# Editing a minibinder against an RNase III domain protein

The target, an RNase III domain-containing protein from Candidatus Marsarchaeota: MNYNDLIRIVLDDKKYSIVGDALLNAAATLHSIDKGKPKSVRVKNTVLANALRQVGLSDIHRRSKHKLADIYEAIVGYAYLNNLITLEDLRSIFVRFESERLDSDAFIATLNFLIGKIKGEGKI

The starting binder, 64 residues long: SEEEILEVVLAGYDEFYEDNGITYETAQDARDDDDDDDDEVKKINKALDKFNDELAERLLKLLS

Modelled complex:
Amino acid sequence: MNYNDLIRIVLDDKKYSIVGDALLNAAATLHSIDKGKPKSVRVKNTVLANALRQVGLSDIHRRSKHKLADIYEAIVGYAYLNNLITLEDLRSIFVRFESERLDSDAFIATLNFLIGKIKGEGKI
Amino acid sequence: SEEEILEVVLAGYDEFYEDNGITYETAQDARDDDDDDDDEVKKINKALDKFNDELAERLLKLLS
Repeated sequence: MNYNDLIRIVLDDKKYSIVGDALLNAAATLHSIDKGKPKSVRVKNTVLANALRQVGLSDIHRRSKHKLADIYEAIVGYAYLNNLITLEDLRSIFVRFESERLDSDAFIATLNFLIGKIKGEGKI
Repeated sequence: SEEEILEVVLAGYDEFYEDNGITYETAQDARDDDDDDDDEVKKINKALDKFNDELAERLLKLLS
């Protein structure tokens, strides 16, 4: 399955972006707890969109009606529902970042992890 | 336990959307507009902040 086919699948069903949003926010909140500054953290759309741009995945379906952040969250939700990533995987990726407030670098690392998993499973 | 954490978060968001009469997409659209003077956007973001604090408390209980 190539990347364009994946995007079509995940954007046809809102459950993927809903699950991805929930998972990312849970992991980010747990990260803030792990760093000793427990507070609610909602990951901003601009942070996720920037991560997609940095990896070179931002030119997906030029006429897509979906925001880049929704695409990011849908990819994560798909990976979770297909057992390619876990909450523990996300916490392990995030632990390397010292700040309790994650920036795009943490979410780029998440994408690189997922790309490695998808290539291993589906030979992109 | 990871499945329990995610189920708590997902159920919480579903409850929040129903209680406030909004959709996932409306909440997502409001998320980056915290400088906006729009009263509806401010109300949505304030409700989201309160709800996220409740979720953080639920997650802390699950981890302890």

The target site combines nonpolar helical surface (Ala22, Leu23, Leu30, Ile33, Leu87), acidic residues (Asp21, Asp70, Glu73) and a loop carrying Arg42. All structures and outcomes here are computed, not measured.

Each variant is compared with the baseline, the best design so far. Edited residues belong to the binder, and the partners they contact belong to the target.

## Y24R + N52F

Problem: What do Y24R in helix 2 and N52F in helix 3 do to the starting design?

Solution: They are predicted to stabilize the complex and are carried forward. Tyr24 hydrogen-bonds to target Ser17 and Glu73, whereas Arg24 forms a salt bridge with Asp21. Phe52 keeps asparagine's contact with target Arg42 and also reaches Asn25. Charge pairing and broader packing may both contribute.

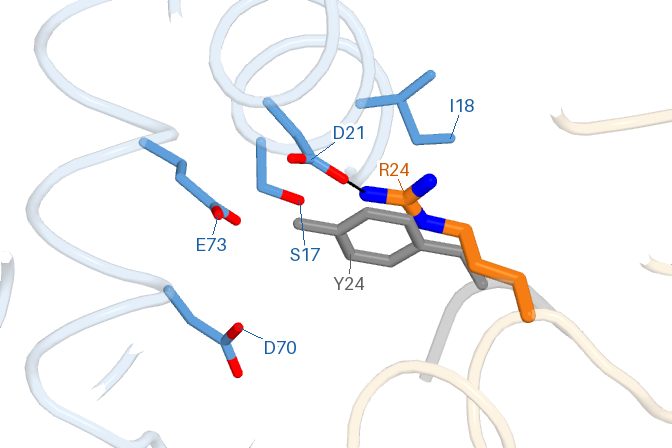
Y24R near target Ser17, Asp21 and Glu73, with the old side chain gray, the new one orange and target residues blue. Dashes in these pictures mark polar contacts in a single prediction; some don't hold up in repeat predictions, and the text doesn't count them.

## Y13F + Q28K + D36A

Problem: How does the binder fare with Y13F, Q28K and the loop edit D36A?

Solution: This variant scores above the baseline and replaces it. Phe13 gives up tyrosine's hydrogen bonds but lies against target Asp21, Ala22 and Asn25. Where Gln28 only grazes the acidic patch, Lys28 forms salt bridges with Asp70 and Glu73, a plausible source of the gain. Position 36 has no lasting contact either way.

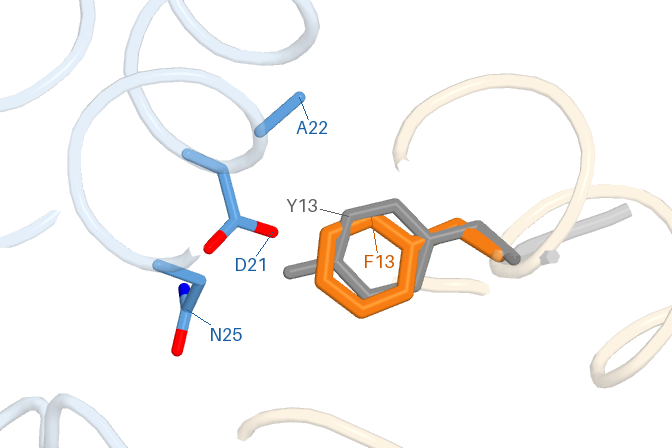
Y13F beside target Asp21, Ala22 and Asn25.

## K28F + D32S + D34N

Problem: What happens when K28F, D32S and D34N each remove a charge?

Solution: The modelled interaction gets weaker. Phe28 covers target Asp70 and Glu73 without pairing with them. Ser32 loses aspartate's bonds to the Asn45 and Thr46 backbone and to Lys65, while Asn34 loses the Lys44 salt bridge. Lost charge pairing is the likely cost.

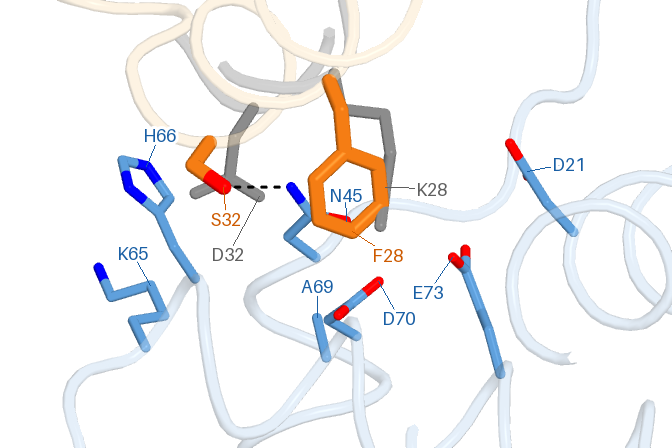
K28F and D32S near target Asn45, Lys65, Asp70 and Glu73.

## E2D + L6A

Problem: What follows from shortening side chains in helix 1 with E2D and L6A?

Solution: The edits are predicted to diminish binding sharply. Ala6 gives up leucine's packing against target Ala22, Leu23 and Tyr80, and position 2 moves from Leu87 and Glu88 to Tyr80. Neighbouring binder residues lose contacts too, suggesting that the helix is less well seated.

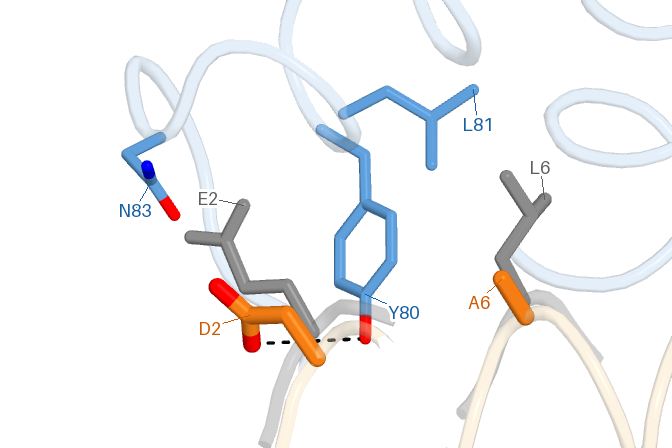
E2D and L6A near target Tyr80 and Leu81, with the old binder laid onto the new pose.

## E3A + L10A

Problem: How does helix 1 respond to the alanines of E3A and L10A?

Solution: The variant scores below the baseline. Leu10 rests on target Ile18 and Ala22, while Ala10 only brushes Ala22. Glu3 hardly meets the target, so lost nonpolar packing at position 10 is the likelier cause.

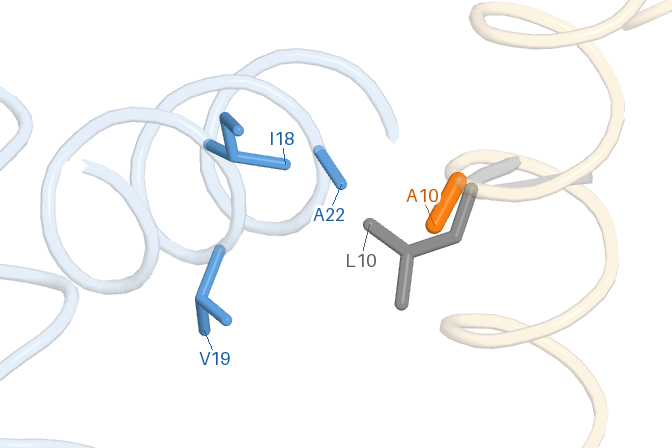
L10A beside target Ile18, Val19 and Ala22.

## E3I + F13R + E25S

Problem: What comes of E3I and F13R in helix 1, with E25S in helix 2?

Solution: They are predicted to destabilize the complex severely. No reliable binding arrangement emerges, so new contacts cannot be read. In the baseline, Phe13 lies against target Asp21, Ala22 and Asn25, and Glu25 touches His66. Replacing the ring with a flexible charge is one possible cause.

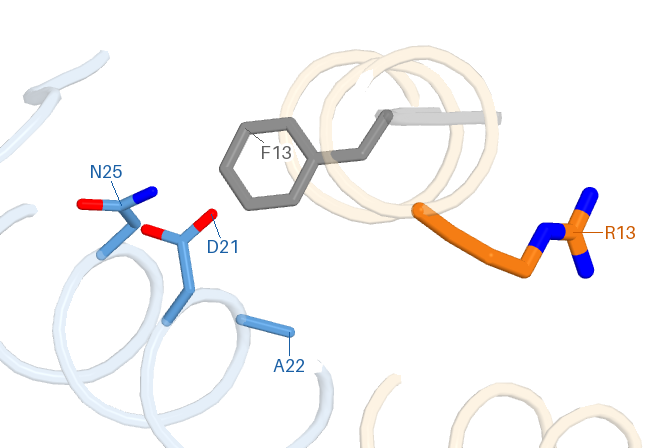
F13R with target Asp21, Ala22 and Asn25.

## D32W + F52W

Problem: How do the tryptophans of D32W and F52W affect the complex?

Solution: The modelled interaction weakens. Trp32 spreads across target Asn45, Thr46, Lys65, His66 and Ala69, but forfeits aspartate's hydrogen bonds and salt bridge. Trp52 adds contact with Val41 and a hydrogen bond to Ser40. The extra surface apparently fails to repay the lost polar pairing.

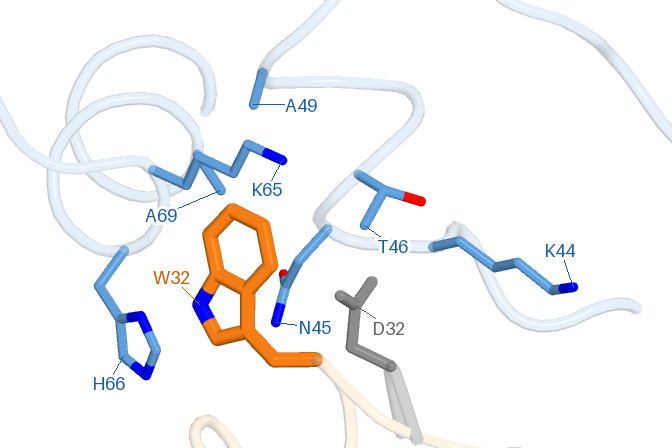
D32W near target Asn45, Thr46, Lys65 and His66.

## L6I + L63M

Problem: What is the effect of L6I in helix 1 and L63M in helix 3?

Solution: The variant scores about level with the baseline, which stays. Ile6 retains target Leu23 but loses Ala22 and Tyr80, and Met63 touches Leu30 as leucine does. Similarly sized nonpolar side chains seem tolerated here.

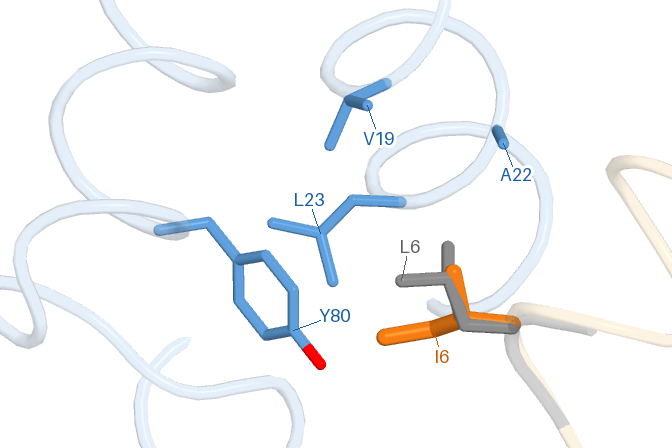
L6I beside target Ala22, Leu23 and Tyr80.

## E2K + R24F + D53E

Problem: Where do E2K, R24F and D53E, one in each helix, leave the design?

Solution: It scores far below the baseline. Phe24 still touches target Ser17 and Ile18 but cannot reproduce arginine's salt bridges with Asp21 and Glu73, probably a major loss. Lys2 lets go of Leu87 and Glu88, while Glu53 settles against Ser40.

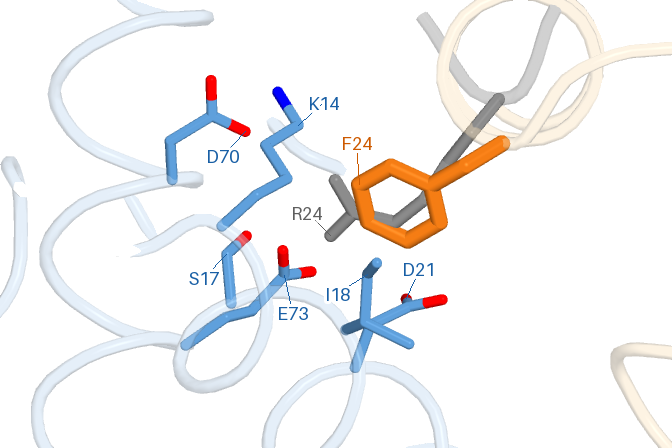
R24F near target Ser17, Ile18, Asp21 and Glu73.

## E2M + A27S

Problem: What results from E2M at the start of helix 1 and A27S in helix 2?

Solution: The pair is predicted to boost binding and enters the baseline. Met2 gives up glutamate's backbone hydrogen bonds but stays against target Leu87, and it removes a negative charge from beside Glu88. A neutral, greasy side chain plausibly suits this spot better. Neither Ala27 nor Ser27 holds a steady target contact.

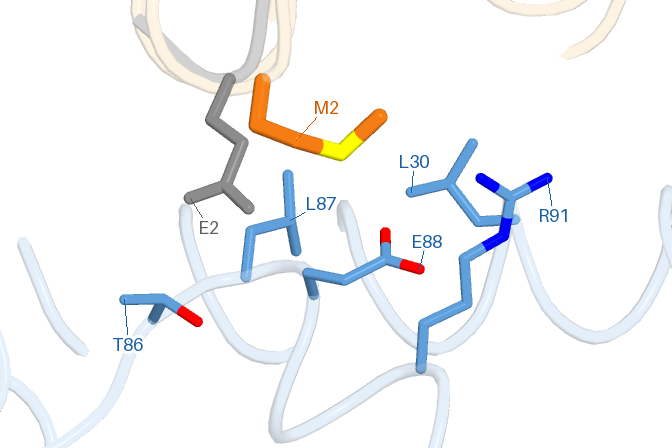
E2M near target Leu87, Glu88 and Arg91.

## F13W + R31Y

Problem: How does the interface take the aromatic edits F13W and R31Y?

Solution: The modelled interaction gets much weaker. Tyr31 still touches target Arg42 but loses arginine's salt bridge with Asp21. Trp13 loses Asn25, and binder Ile5 and Val9 lose packing too, so the larger ring may be displacing helix 1.

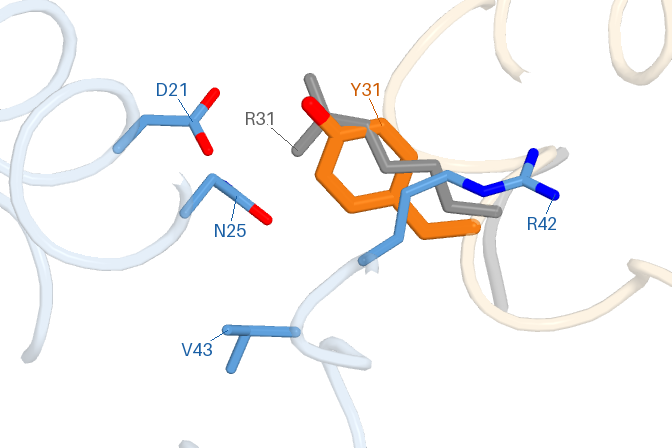
R31Y near target Asp21, Asn25 and Arg42.

## V9T + L63I

Problem: What changes with V9T in helix 1 and L63I in helix 3?

Solution: The edits are predicted to stabilize the complex, and both are kept. Thr9 touches target Ala22 and Ala26, just as valine does. Ile63 retains Leu30 but loses Ile33, while binder Leu59 gains Ala26. These small shifts do not clearly explain the improvement.

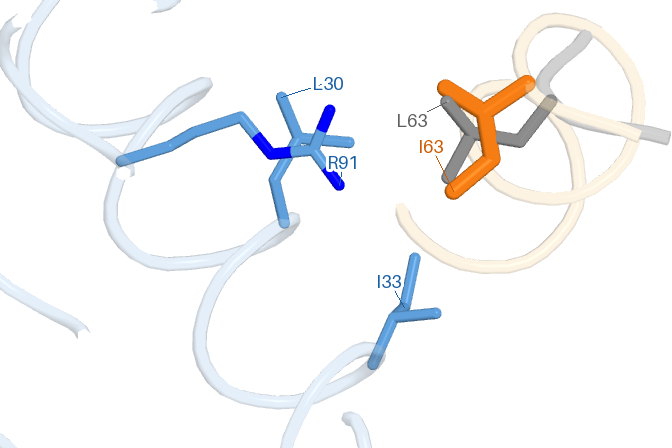
L63I beside target Leu30, Ile33 and Arg91.

## F13S + I63W

Problem: What if F13S shrinks one side chain while I63W enlarges another?

Solution: The variant falls far below the baseline in score. Ser13 has none of the ring's contacts with target Asp21, Ala22 and Asn25. Trp63 leaves Leu30 for Arg91, perhaps because it is too bulky. Both positions give up their original packing, so either could be responsible.

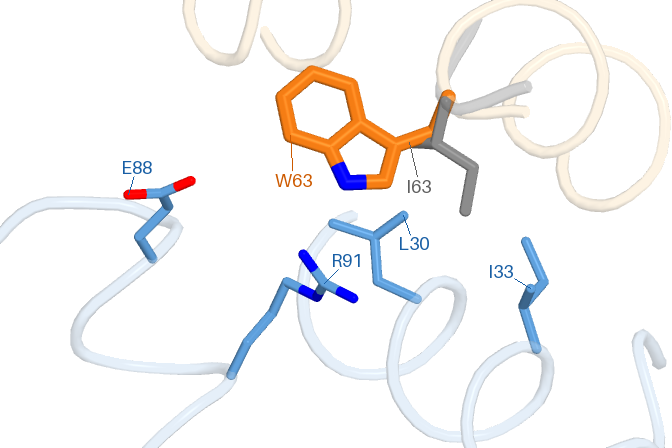
I63W near target Leu30, Glu88 and Arg91.

## F16L + V41T + L60K

Problem: What do F16L in helix 1 and V41T and L60K in helix 3 bring?

Solution: They are predicted to diminish binding greatly, and the binder has no dependable placement. In the baseline, Leu60 meets target Ile33, a nonpolar partner ill suited to lysine. Phe16 and Val41 make no sustained target contact but might support the binder's fold. The cause remains unresolved.

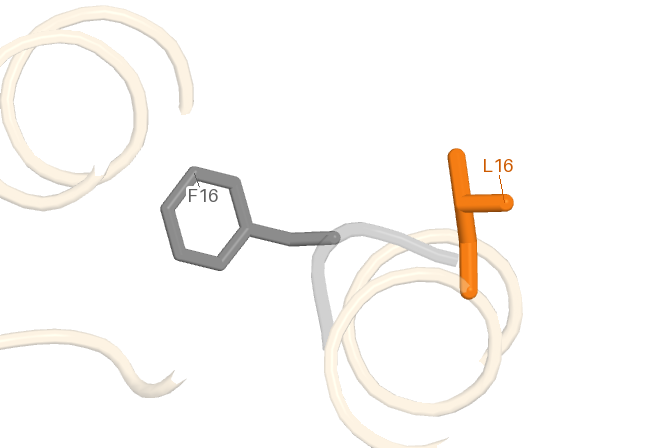
F16L with the variant laid onto the earlier design's pose and no target residue close enough to draw.

## I5V + D39A

Problem: Does trimming side chains with I5V and D39A matter?

Solution: The modelled interaction is essentially unchanged, and the baseline stays. Val5 keeps isoleucine's contact with target Leu87 but loses Leu30, apparently at little cost. Position 39 is free of steady target contact in both designs.

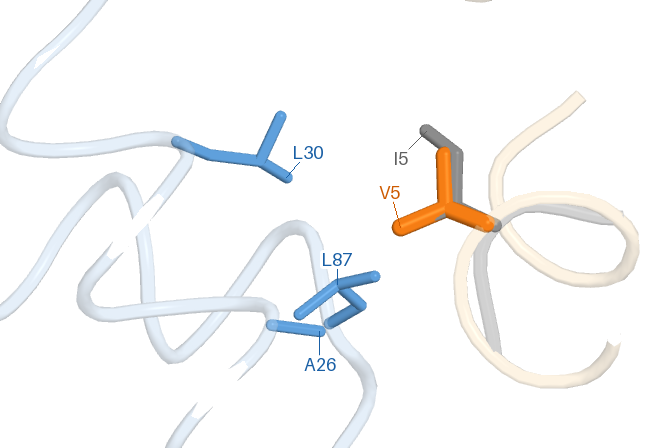
I5V beside target Ala26, Leu30 and Leu87.

## F13Y + D34E

Problem: How do F13Y and the loop edit D34E compare with the baseline?

Solution: They are predicted to destabilize the complex. Tyr13 keeps the ring's packing and adds a hydrogen bond to target Asn25. Glu34 retains the Lys44 salt bridge and adds another with Arg42. These contacts do not explain the decline, a reminder that added bonds need not mean a better prediction.

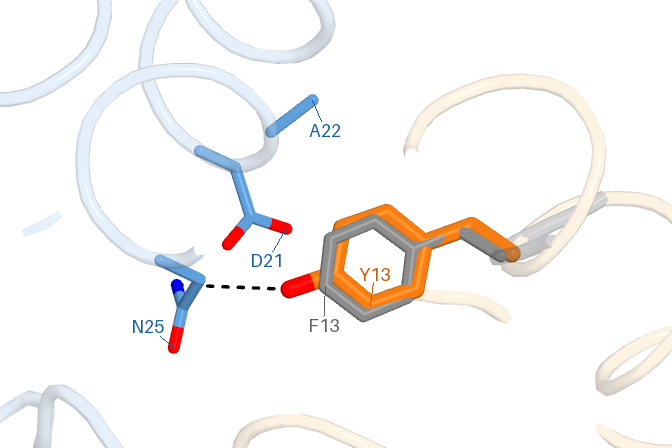
F13Y beside target Asp21, Ala22 and Asn25.

## T9W + R24S

Problem: What happens with T9W in helix 1 and R24S in helix 2?

Solution: The modelled interaction becomes far weaker. Ser24 keeps a hydrogen bond to target Ser17 but loses the salt bridges with Asp21 and Glu73. Trp9 touches Ala22 but no longer Ala26, and binder Ile5 and Leu6 lose packing. Lost charge pairing and crowding may both contribute.

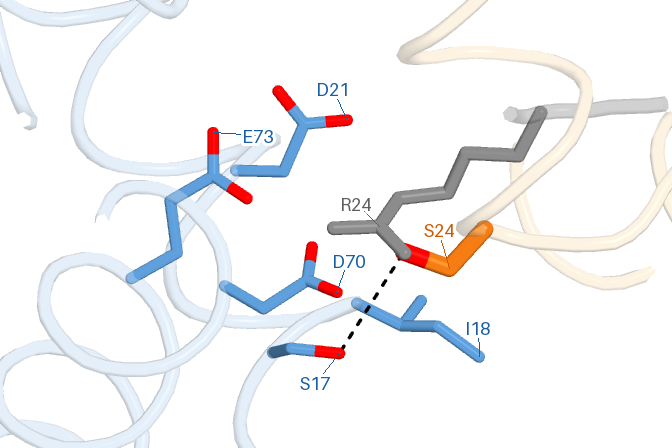
R24S near target Ser17, Asp21 and Glu73.

## D29N + L55E

Problem: What is the result of D29N in helix 2 and L55E in helix 3?

Solution: This variant scores below the baseline. Asn29 loses aspartate's hydrogen bond to target His66, and binder Arg31 slips off Arg42. Position 55 only skims Thr29 in either form. The lost contacts may matter, though glutamate could also disturb the binder's own packing.

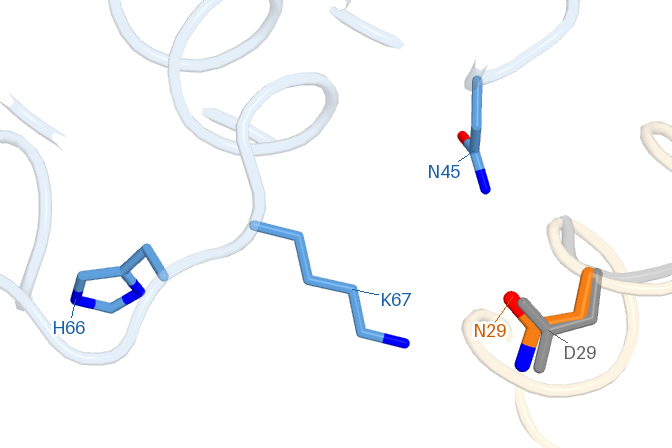
D29N near target Asn45, His66 and Lys67.

## What this target wants

The best design carries E2M + V9T + Y13F + Y24R + A27S + Q28K + D36A + N52F + L63I. It scores far above the start, and its interface is predicted with confidence.

Its sequence: SMEEILEVTLAGFDEFYEDNGITRETSKDARDDDDADDDEVKKINKALDKFFDELAERLLKLIS

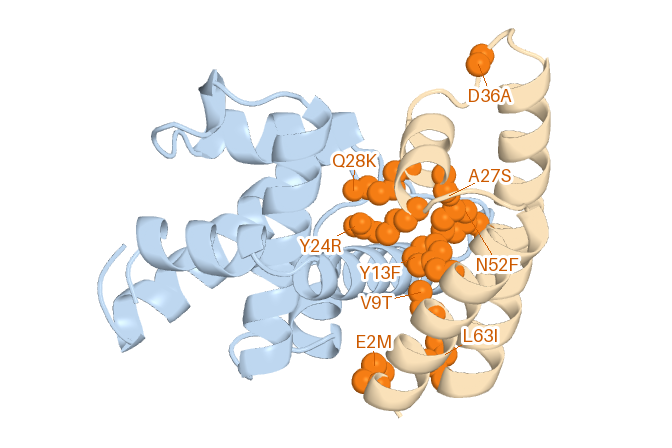
The whole final complex, with the target pale blue, the binder pale orange and side chains that differ from the start as orange spheres.

Because edits came in groups, each position's preference is an inference. Along helix 1, the predictions favor nonpolar side chains at binder positions 2, 5, 6 and 10, covering target Ile18, Ala22, Leu23 and Leu87. Position 9 suits a compact residue such as threonine, and position 13 suits phenylalanine.

Around helix 2, they favor complementary charges. Binder Arg24, Lys28 and Arg31 meet the acidic patch of target Asp21, Asp70 and Glu73. Binder Asp29, Asp32 and Asp34 meet target His66, Lys65 and Lys44, respectively.

In helix 3, they favor binder Phe52 against target Asn25 and Arg42, and medium-sized nonpolar residues at 59, 60 and 63 near target Leu30 and Ile33.

The predictions argue against removing the paired charges, cutting positions 6 or 10 down to alanine, replacing Phe13, or forcing tryptophan into positions 9, 32 or 63.